# Mutating a minibinder against diguanylate cyclase DosC

The target was diguanylate cyclase DosC from Clostridiales bacterium.

Target sequence: MRTALLFIDVDDFKNINDTYGHLVGDAVLKELAACIKNNVRIANDAVRFGGDEFVIVLENVSAEEAYLVAERIRSCAGELEFSGAESAFHITLSIGLIEGAAPLNELLEKADHAMYTSKSKGKNNTTIFSENSADGAFHMKLN

Starting binder sequence: MDEEVRALMAEAFGVTEEEVEAFAEEHRDFFRSGPLSDYLDEGFDSLTRPQRIALLVFSVALRRE

In silico complex, binder last:
């Protein structure tokens, strides 16, 4: 069975909480959850995995299909507008993606790694996991 | 249930594999019928990251049965 995983993190979420308060941070997470639900059809699951981390499990999809889902979610989140004290603010997401037949816990770790690579590349992007990540660029390793 | 999944849960929660199997049998309908987001959001502050990984893997395994 082929599984694709998206590991999603809200960029600079601590700074949002520090700047606008915990209640605004909670509103950000609720609106992000709505973006995810609206862009994941018959998902087996989309789960809040940590304070500002989400995991999406997509079954029987190609890496390309999973990437389109990730980009729809990232675009949806980037279009959200939140009220600050004097002006609106926006959020961005860093997303890691893997598709494969490995055990799910292994896929989770690799998607998490790809997500941190998105952060190191300047945030607000989606990275597909690659076994050859030494230079900060990821390429899918084919067997 | 796959032995690797049972072992992962047992290690993450510090219980026996037999206890994991009993837990699965007791809660099978819950994990198979509800969205995982509802489950993992509950008690999320009380779980370590390895426990959350194990529980997600376990939940997907039960749904695939």
């Amino acid at each position: 069975m082929r599984t694709a995983l998206l590991f999603i993190d809200v960029d600079d979420f601590k700074n949002i909480n520090d700047t606008y308060g915990h209640l605004v941070g909670d509103a950000v997470l609720k609106e992000l959850a709505a973006c995810i639900k609206n862009n994941v059809r018959i998902a087996n699951d989309a789960v809040r995995f940590g304070g500002d981390e989400f995991v999406i499990v997509l079954e029987n999809v190609s890496a390309e299909e999973a990437y389109l889902v990730a980009e729809r979610i990232r675009s949806c989140a980037g279009e959200l507008e939140f009220s600050g004290a004097e002006s609106a603010f926006h959020i961005t997401l860093s997303i890691g993606l893997i598709e494969g037949a490995a055990p799910l816990n292994e896929l989770l770790e690799k998607a998490d790694h790809a997500m941190y690579t998105s952060k190191s590349k300047g945030k607000n992007n989606t990275t597909i996991f690659s076994e050859n990540s030494a230079d900060g660029a990821f390429h899918m390793k084919l067997n | 249930m796959d032995e690797e999944v049972r072992a992962l849960m047992a290690e993450a929660f510090g219980v026996t594999e037999e206890e994991v199997e009993a837990f699965a049998e007791e809660h099978r309908d819950f994990f198979r019928s509800g969205p995982l987001s509802d489950y993992l959001d509950e008690g999320f502050d009380s779980l370590t990251r390895p426990q959350r990984i194990a529980l997600l893997v376990f939940s997907v395994a039960l749904r695939r049965e």

All structures and binding outcomes here were predicted by computer, not measured.

## Mutant 1: p.Phe44Met

The binder loop mutation p.Phe44Met scored above the starting design. Phe44 had rested against target Gly50, whereas methionine lay against target Phe49, and neighboring binder Asp45 gained a hydrogen bond to the backbone of target Gly51. A flexible hydrophobic chain may have let the loop settle more closely than a rigid ring allowed. This mutant became the baseline.

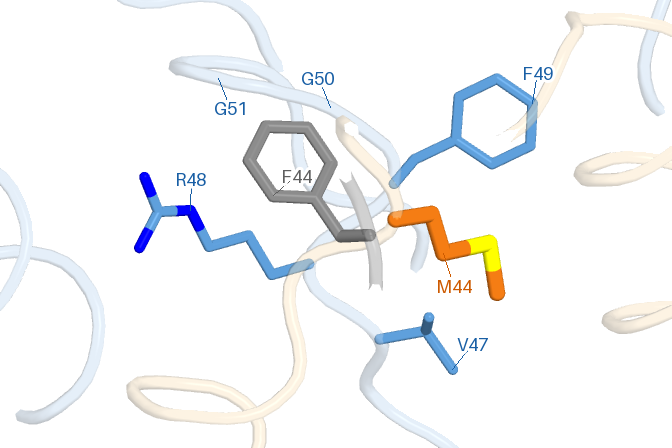
The p.Phe44Met site, with the old side chain in gray, the new one in orange and target residues Val47 to Gly51 in blue. The close-ups each come from a single predicted structure, whose polar contacts are dashed; the text goes by what most predictions agree on, which may be fewer bonds.

## Mutant 2: p.Leu40Ala

With p.Leu40Ala, the design scored about level with the baseline, which was retained. Leucine and alanine at this loop position each only grazed target Arg48, so shortening the side chain probably sacrificed little. New contacts from binder Leu36 to target Ala46 and from binder Arg63 to target Asn44 brought no net benefit.

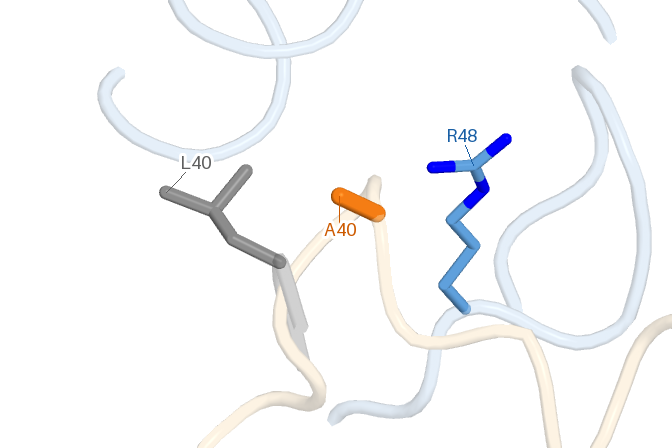
The p.Leu40Ala site beside target Arg48, with the old binder superimposed on the new pose.

## Mutant 3: p.Leu36Ser, p.Ile53Thr and p.Ser59Met

Together, p.Leu36Ser, p.Ile53Thr and p.Ser59Met scored above the baseline. In the binder loop, Ser36 stayed against target Asp45 but exchanged leucine's contact with target Val47 for a hydrogen bond to the backbone of target Ala46. In helix 3, Thr53 kept target Asn105 and Leu108 while releasing Phe49, and binder Met59 reached target Val47, where serine had had no lasting partner. Any of these changes could have helped, and all three mutations were carried forward.

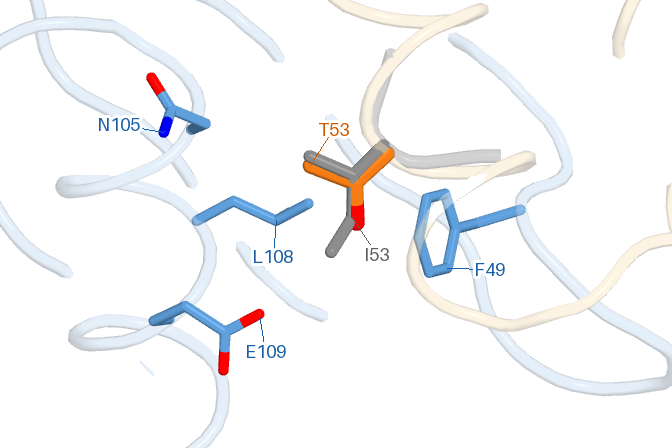
The p.Ile53Thr site with target Phe49, Asn105, Leu108 and Glu109.

## Mutant 4: p.Leu8His, p.Leu36 position p.Ser36Asn and p.Leu40Phe

The combination of p.Leu8His, p.Ser36Asn and p.Leu40Phe scored below the baseline and was dropped. In the updated baseline, binder Leu40 nestled among target Ala33, Lys37, Ala46, Val47 and Phe54, a largely hydrophobic pocket. Phenylalanine, perhaps too bulky for it, merely brushed target Arg48. Binder Asn36 lost serine's contacts, and His8 in helix 1 scarcely reached target Asn105, on which leucine had rested. No single mutation could be blamed.

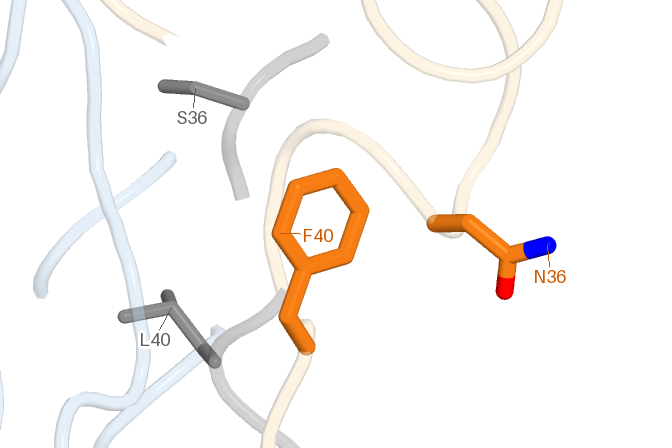
The p.Leu40Phe and p.Ser36Asn sites, with the old binder superimposed on the new pose.

## Mutant 5: p.Arg64Ile

Near the end of helix 3, p.Arg64Ile scored below the baseline. Arginine had formed a salt bridge with target Glu59, while isoleucine found no stable contact, and binder Met59 also came away from target Val47. The position appeared to need reach and positive charge, so arginine stayed.

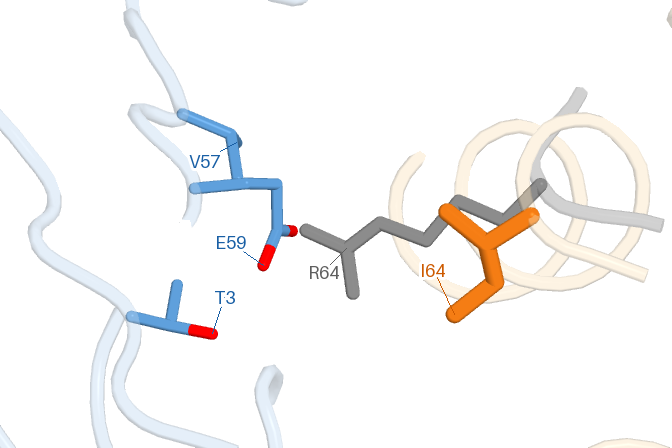
The p.Arg64Ile site with target Thr3, Val57 and Glu59.

## Mutant 6: p.Leu8Met, p.Leu40Tyr and p.Gly43Arg

A mutant carrying p.Leu8Met, p.Leu40Tyr and p.Gly43Arg scored below the baseline and was set aside. Binder Met8 preserved the contact with target Asn105. Binder Tyr40 lay against target Arg48 instead of filling leucine's pocket, and binder Arg43 lacked even glycine's faint contact with that residue. The vacated pocket was a plausible cause, although replacing a flexible glycine could also have strained the loop.

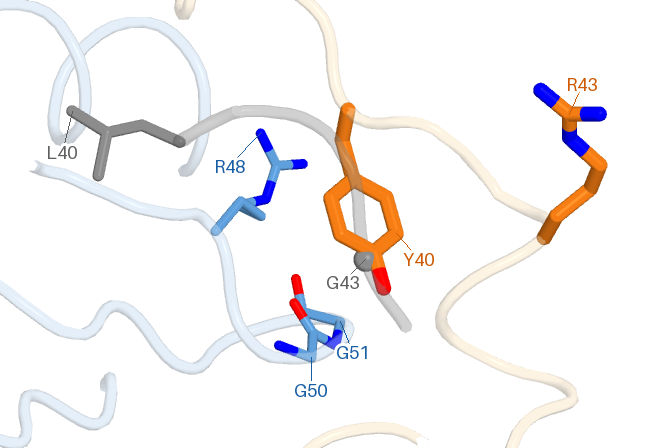
The p.Leu40Tyr and p.Gly43Arg sites with target Arg48, Gly50 and Gly51, the old binder overlaid on the new pose.

## Mutant 7: p.Arg49Met

The helix 3 mutation p.Arg49Met scored far below the baseline. Binder Arg49 had leaned on target Phe49 while forming salt bridges with target Glu109 and Asp112. Methionine preserved the packing but could not pair with the carboxylates, which suggested that charge was a major part of arginine's contribution. A new salt bridge from binder Arg64 to target Asp45 did not compensate, and the mutation was discarded.

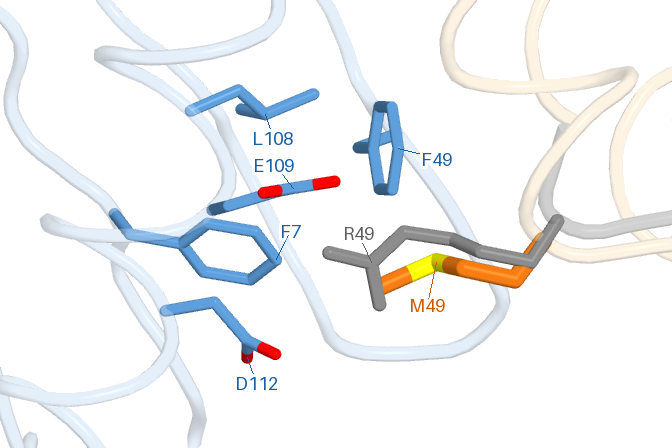
The p.Arg49Met site with target Phe7, Phe49, Leu108, Glu109 and Asp112.

## Mutant 8: p.Arg6Lys

In helix 1, p.Arg6Lys scored roughly the same as the baseline and was not adopted. Neither side chain engaged the target steadily, so exchanging one positive residue for another presumably left the interface undisturbed.

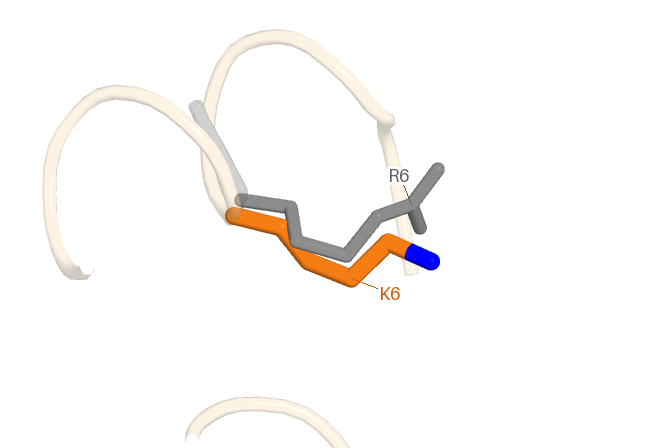
The p.Arg6Lys site on the binder.

## Mutant 9: p.Leu40Tyr

On its own, p.Leu40Tyr scored below the baseline. Tyrosine gave up leucine's close packing in the pocket and only skimmed target Lys30, Ala33 and Arg48. This mutation was therefore enough to cause a decline without its companions from mutant 6, probably because a broad ring with a polar tip fitted the pocket poorly. Leucine was kept.

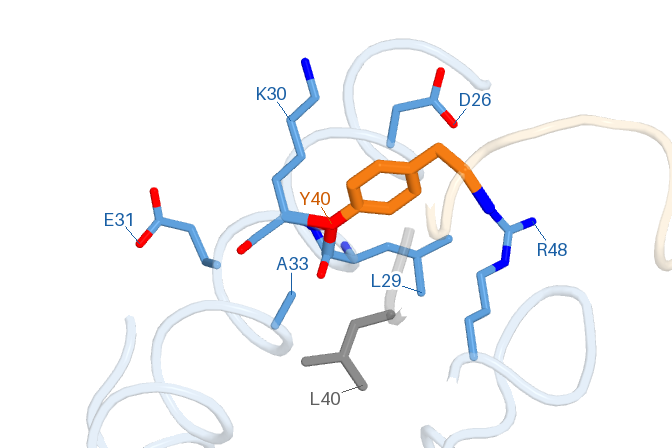
The p.Leu40Tyr site with target residues including Lys30, Ala33 and Arg48, the old binder overlaid on the new pose.

## Mutant 10: p.Gly34Thr

The loop mutation p.Gly34Thr scored above the baseline and was carried forward. Neither glycine nor threonine made a lasting target contact. Elsewhere, binder Pro35 gained packing against target Ile42, and binder Arg64 met target Met1 and hydrogen-bonded to target Thr3. Meanwhile binder Leu8, Leu56 and Met59 lost target Asn105, Phe49 and Val47, respectively. Threonine may have restricted the loop to a useful shape, but these mixed changes did not clearly explain the gain.

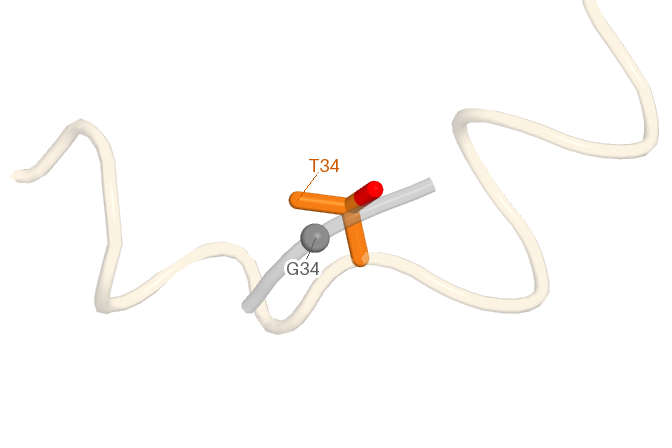
The p.Gly34Thr site on the binder.

## Mutant 11: p.Arg49Phe

Introducing p.Arg49Phe gave a design that scored below the baseline. The new ring lay against target Phe49, but the salt bridges to target Glu109 and Asp112 disappeared. As with methionine, hydrophobic contact seemed unable to replace a positive charge beside this acidic patch, and arginine remained.

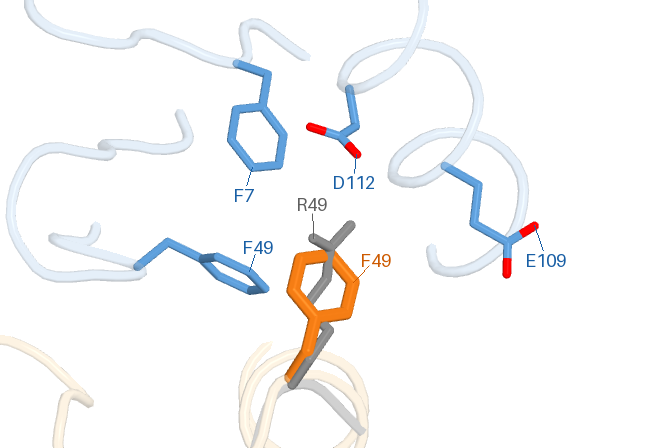
The p.Arg49Phe site with target Phe7, Phe49, Glu109 and Asp112.

## Mutant 12: p.Glu42Tyr

The p.Glu42Tyr mutant scored about even with the baseline and was not kept. Both residues made only glancing contact with target Arg48. This loop position apparently lay too far toward the edge of the interface for the change in chemistry to matter much.

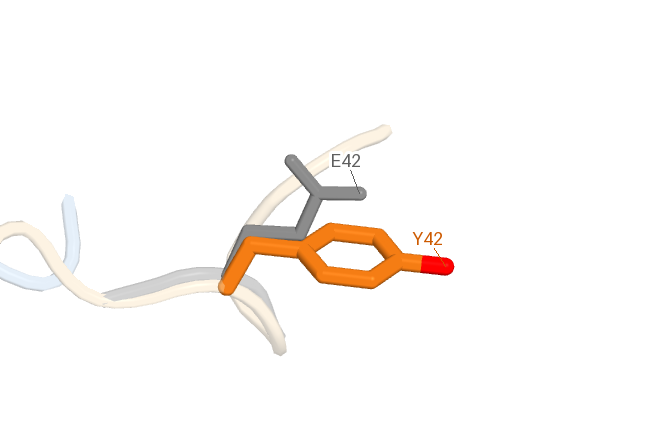
The p.Glu42Tyr site on the binder.

## Mutant 13: p.Arg52Ile

With p.Arg52Ile in helix 3, the design scored far below the baseline and was rejected. Isoleucine still touched target Phe49, as arginine had, but the surroundings shifted. Binder Met44 lost target Phe49, binder Asp45 lost its hydrogen bond to target Gly51, and binder Arg49 switched a salt bridge from target Glu109 to Glu53. Added packing by binder Leu40 and Leu56 did not offset this. Arg52 may have supported the adjacent loop in a way that a short, branched side chain could not.

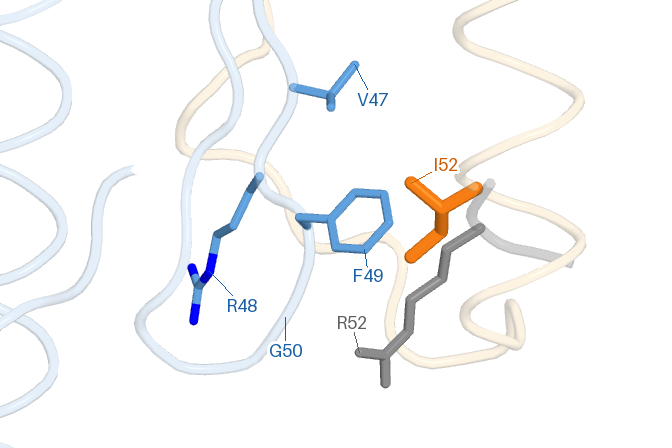
The p.Arg52Ile site with target Val47, Arg48, Phe49 and Gly50.

## Mutant 14: p.Leu56Ile

The helix 3 mutation p.Leu56Ile scored on a par with the baseline, which stood. Isoleucine retained target Val47, Val55 and Leu108 and added Phe49, so this hydrophobic surface seemed to accept either isomer. Binder Met44 and Arg49 changed contacts just as in mutant 13, suggesting that those shifts alone had not caused that mutant's large decline.

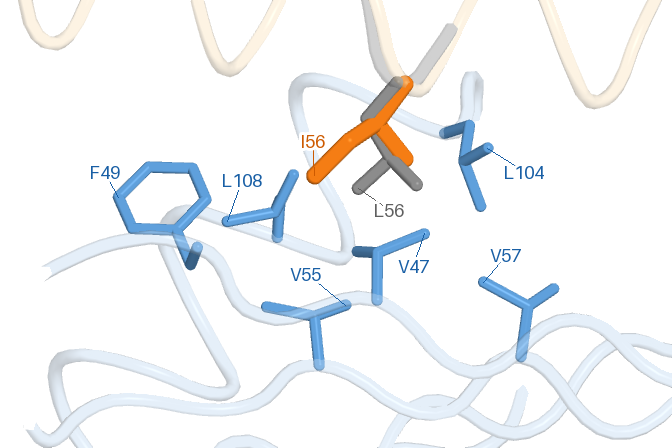
The p.Leu56Ile site with target residues including Val47, Phe49, Val55 and Leu108.

## Mutant 15: p.Leu40Ile, p.Asp41Tyr and p.Arg64Tyr

Combined, p.Leu40Ile, p.Asp41Tyr and p.Arg64Tyr scored far below the baseline, and none was retained. Binder Ile40 held leucine's pocket contacts, by now target Ala33, Ile36, Ala46, Val47 and Phe54, and added a backbone hydrogen bond with target Arg48. Binder Tyr41 kept its own backbone bond to that arginine and reached target Leu29 and Lys30.

Binder Tyr64 bonded to the backbone of target Ala43 but gave up arginine's contacts with target Met1 and Thr3 and the salt bridge to Glu59. The missing salt bridge echoed mutant 5, although the loop mutations may also have carried a cost despite their added contacts.

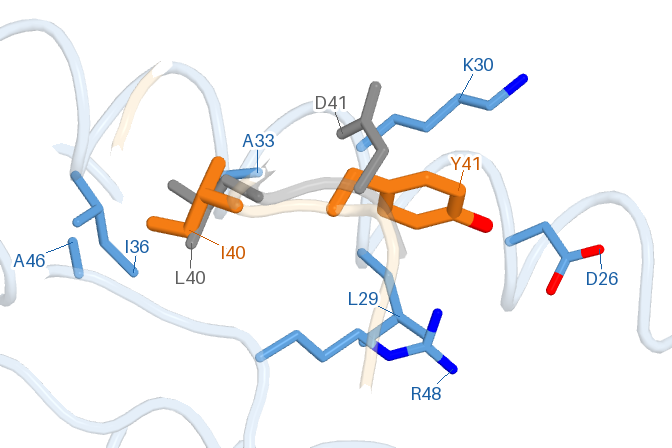
The p.Leu40Ile and p.Asp41Tyr sites with target residues including Leu29, Lys30, Ala33, Ile36 and Arg48.

## Mutant 16: p.Leu40Glu

The p.Leu40Glu mutant scored below the baseline and was discarded. Glutamate lost the pocket contacts, probably because burying a carboxylate among nonpolar side chains is costly. It came only into marginal contact with target Arg48 and formed no salt bridge there.

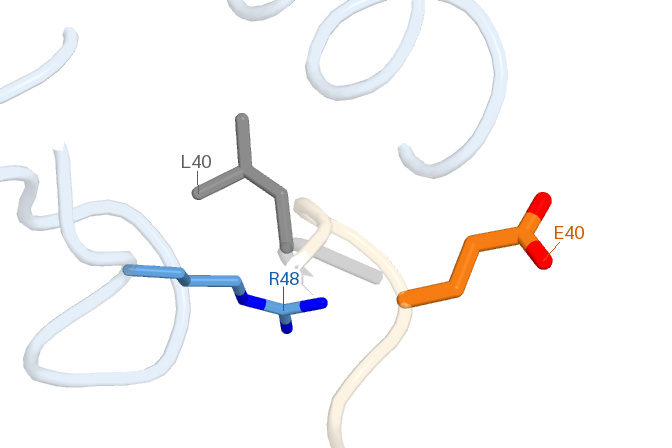
The p.Leu40Glu site beside target Arg48, with the old binder superimposed on the new pose.

## Mutant 17: p.Tyr39Arg

In the binder loop, p.Tyr39Arg scored above the baseline and was adopted. Neither residue had a persistent target partner, and no contacts changed elsewhere, so the contacts offered no explanation. An effect on loop shape or overall charge was possible.

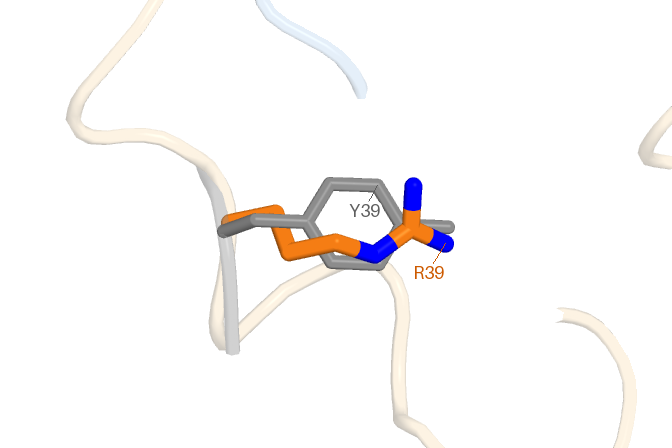
The p.Tyr39Arg site on the binder.

## Mutant 18: p.Thr53Asp

The helix 3 mutation p.Thr53Asp scored below the baseline. Threonine had sat against target Asn105 and Leu108, whereas aspartate kept only Leu108. A negative charge probably suited neither that nonpolar side chain nor nearby target Glu109, and threonine was retained.

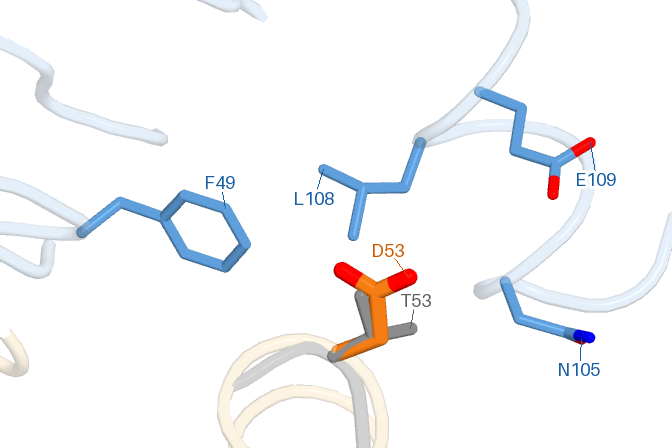
The p.Thr53Asp site with target Phe49, Asn105, Leu108 and Glu109.

## The resulting design

Mutant 17 was the best design overall. It carried p.Gly34Thr, p.Leu36Ser, p.Tyr39Arg, p.Phe44Met, p.Ile53Thr and p.Ser59Met, scored far above the starting binder and had a confidently predicted interface.

Final binder sequence: MDEEVRALMAEAFGVTEEEVEAFAEEHRDFFRSTPSSDRLDEGMDSLTRPQRTALLVFMVALRRE

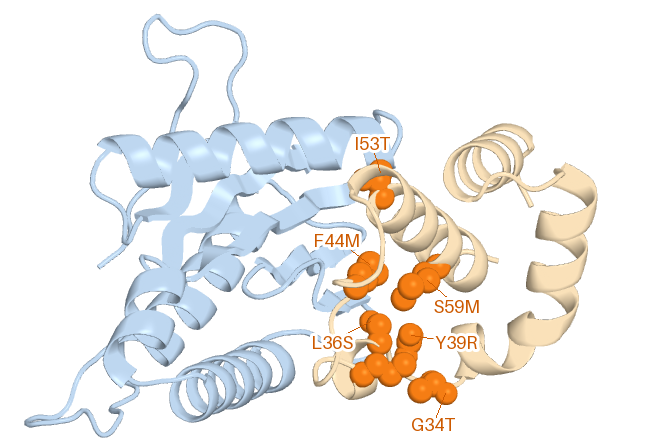
The whole final complex, with the target in pale blue, the binder in pale orange and side chains that differ from the start as orange spheres.

## What DosC asked of a binder

In the binder loop, the predictions favored leucine at position 40, seated among target Ala33, Ile36, Ala46, Val47 and Phe54. Alanine was tolerated there, but was tested only before leucine occupied this pocket. Flexible Met44 was preferred to phenylalanine and lay against target Val47 and Phe49. Hydrogen bonds involving backbone atoms tied binder Ser36 to target Ala46, binder Asp41 and Met44 to target Arg48, and binder Asp45 to target Gly51, while binder Asp38 paired with target Lys37. Binder Thr34 and Arg39 were also favored, apparently through indirect effects.

Along helix 3, the predictions favored uncharged packing residues flanked by arginines. Binder Thr53, Leu56, Val57 and Val60 covered target Val47, Val55, Leu104, Asn105 and Leu108, with isoleucine about as suitable at position 56. At one end, binder Arg49 paired with target Glu109 and Asp112, and binder Arg52 rested on target Phe49. At the other, binder Arg63 paired with target Asp45 and Glu59, and binder Arg64 also engaged that glutamate.

For predicted binding, the changes to avoid were aromatic or acidic side chains at binder position 40, aspartate at position 53, and hydrophobic replacements for the arginines at positions 49, 52 and 64.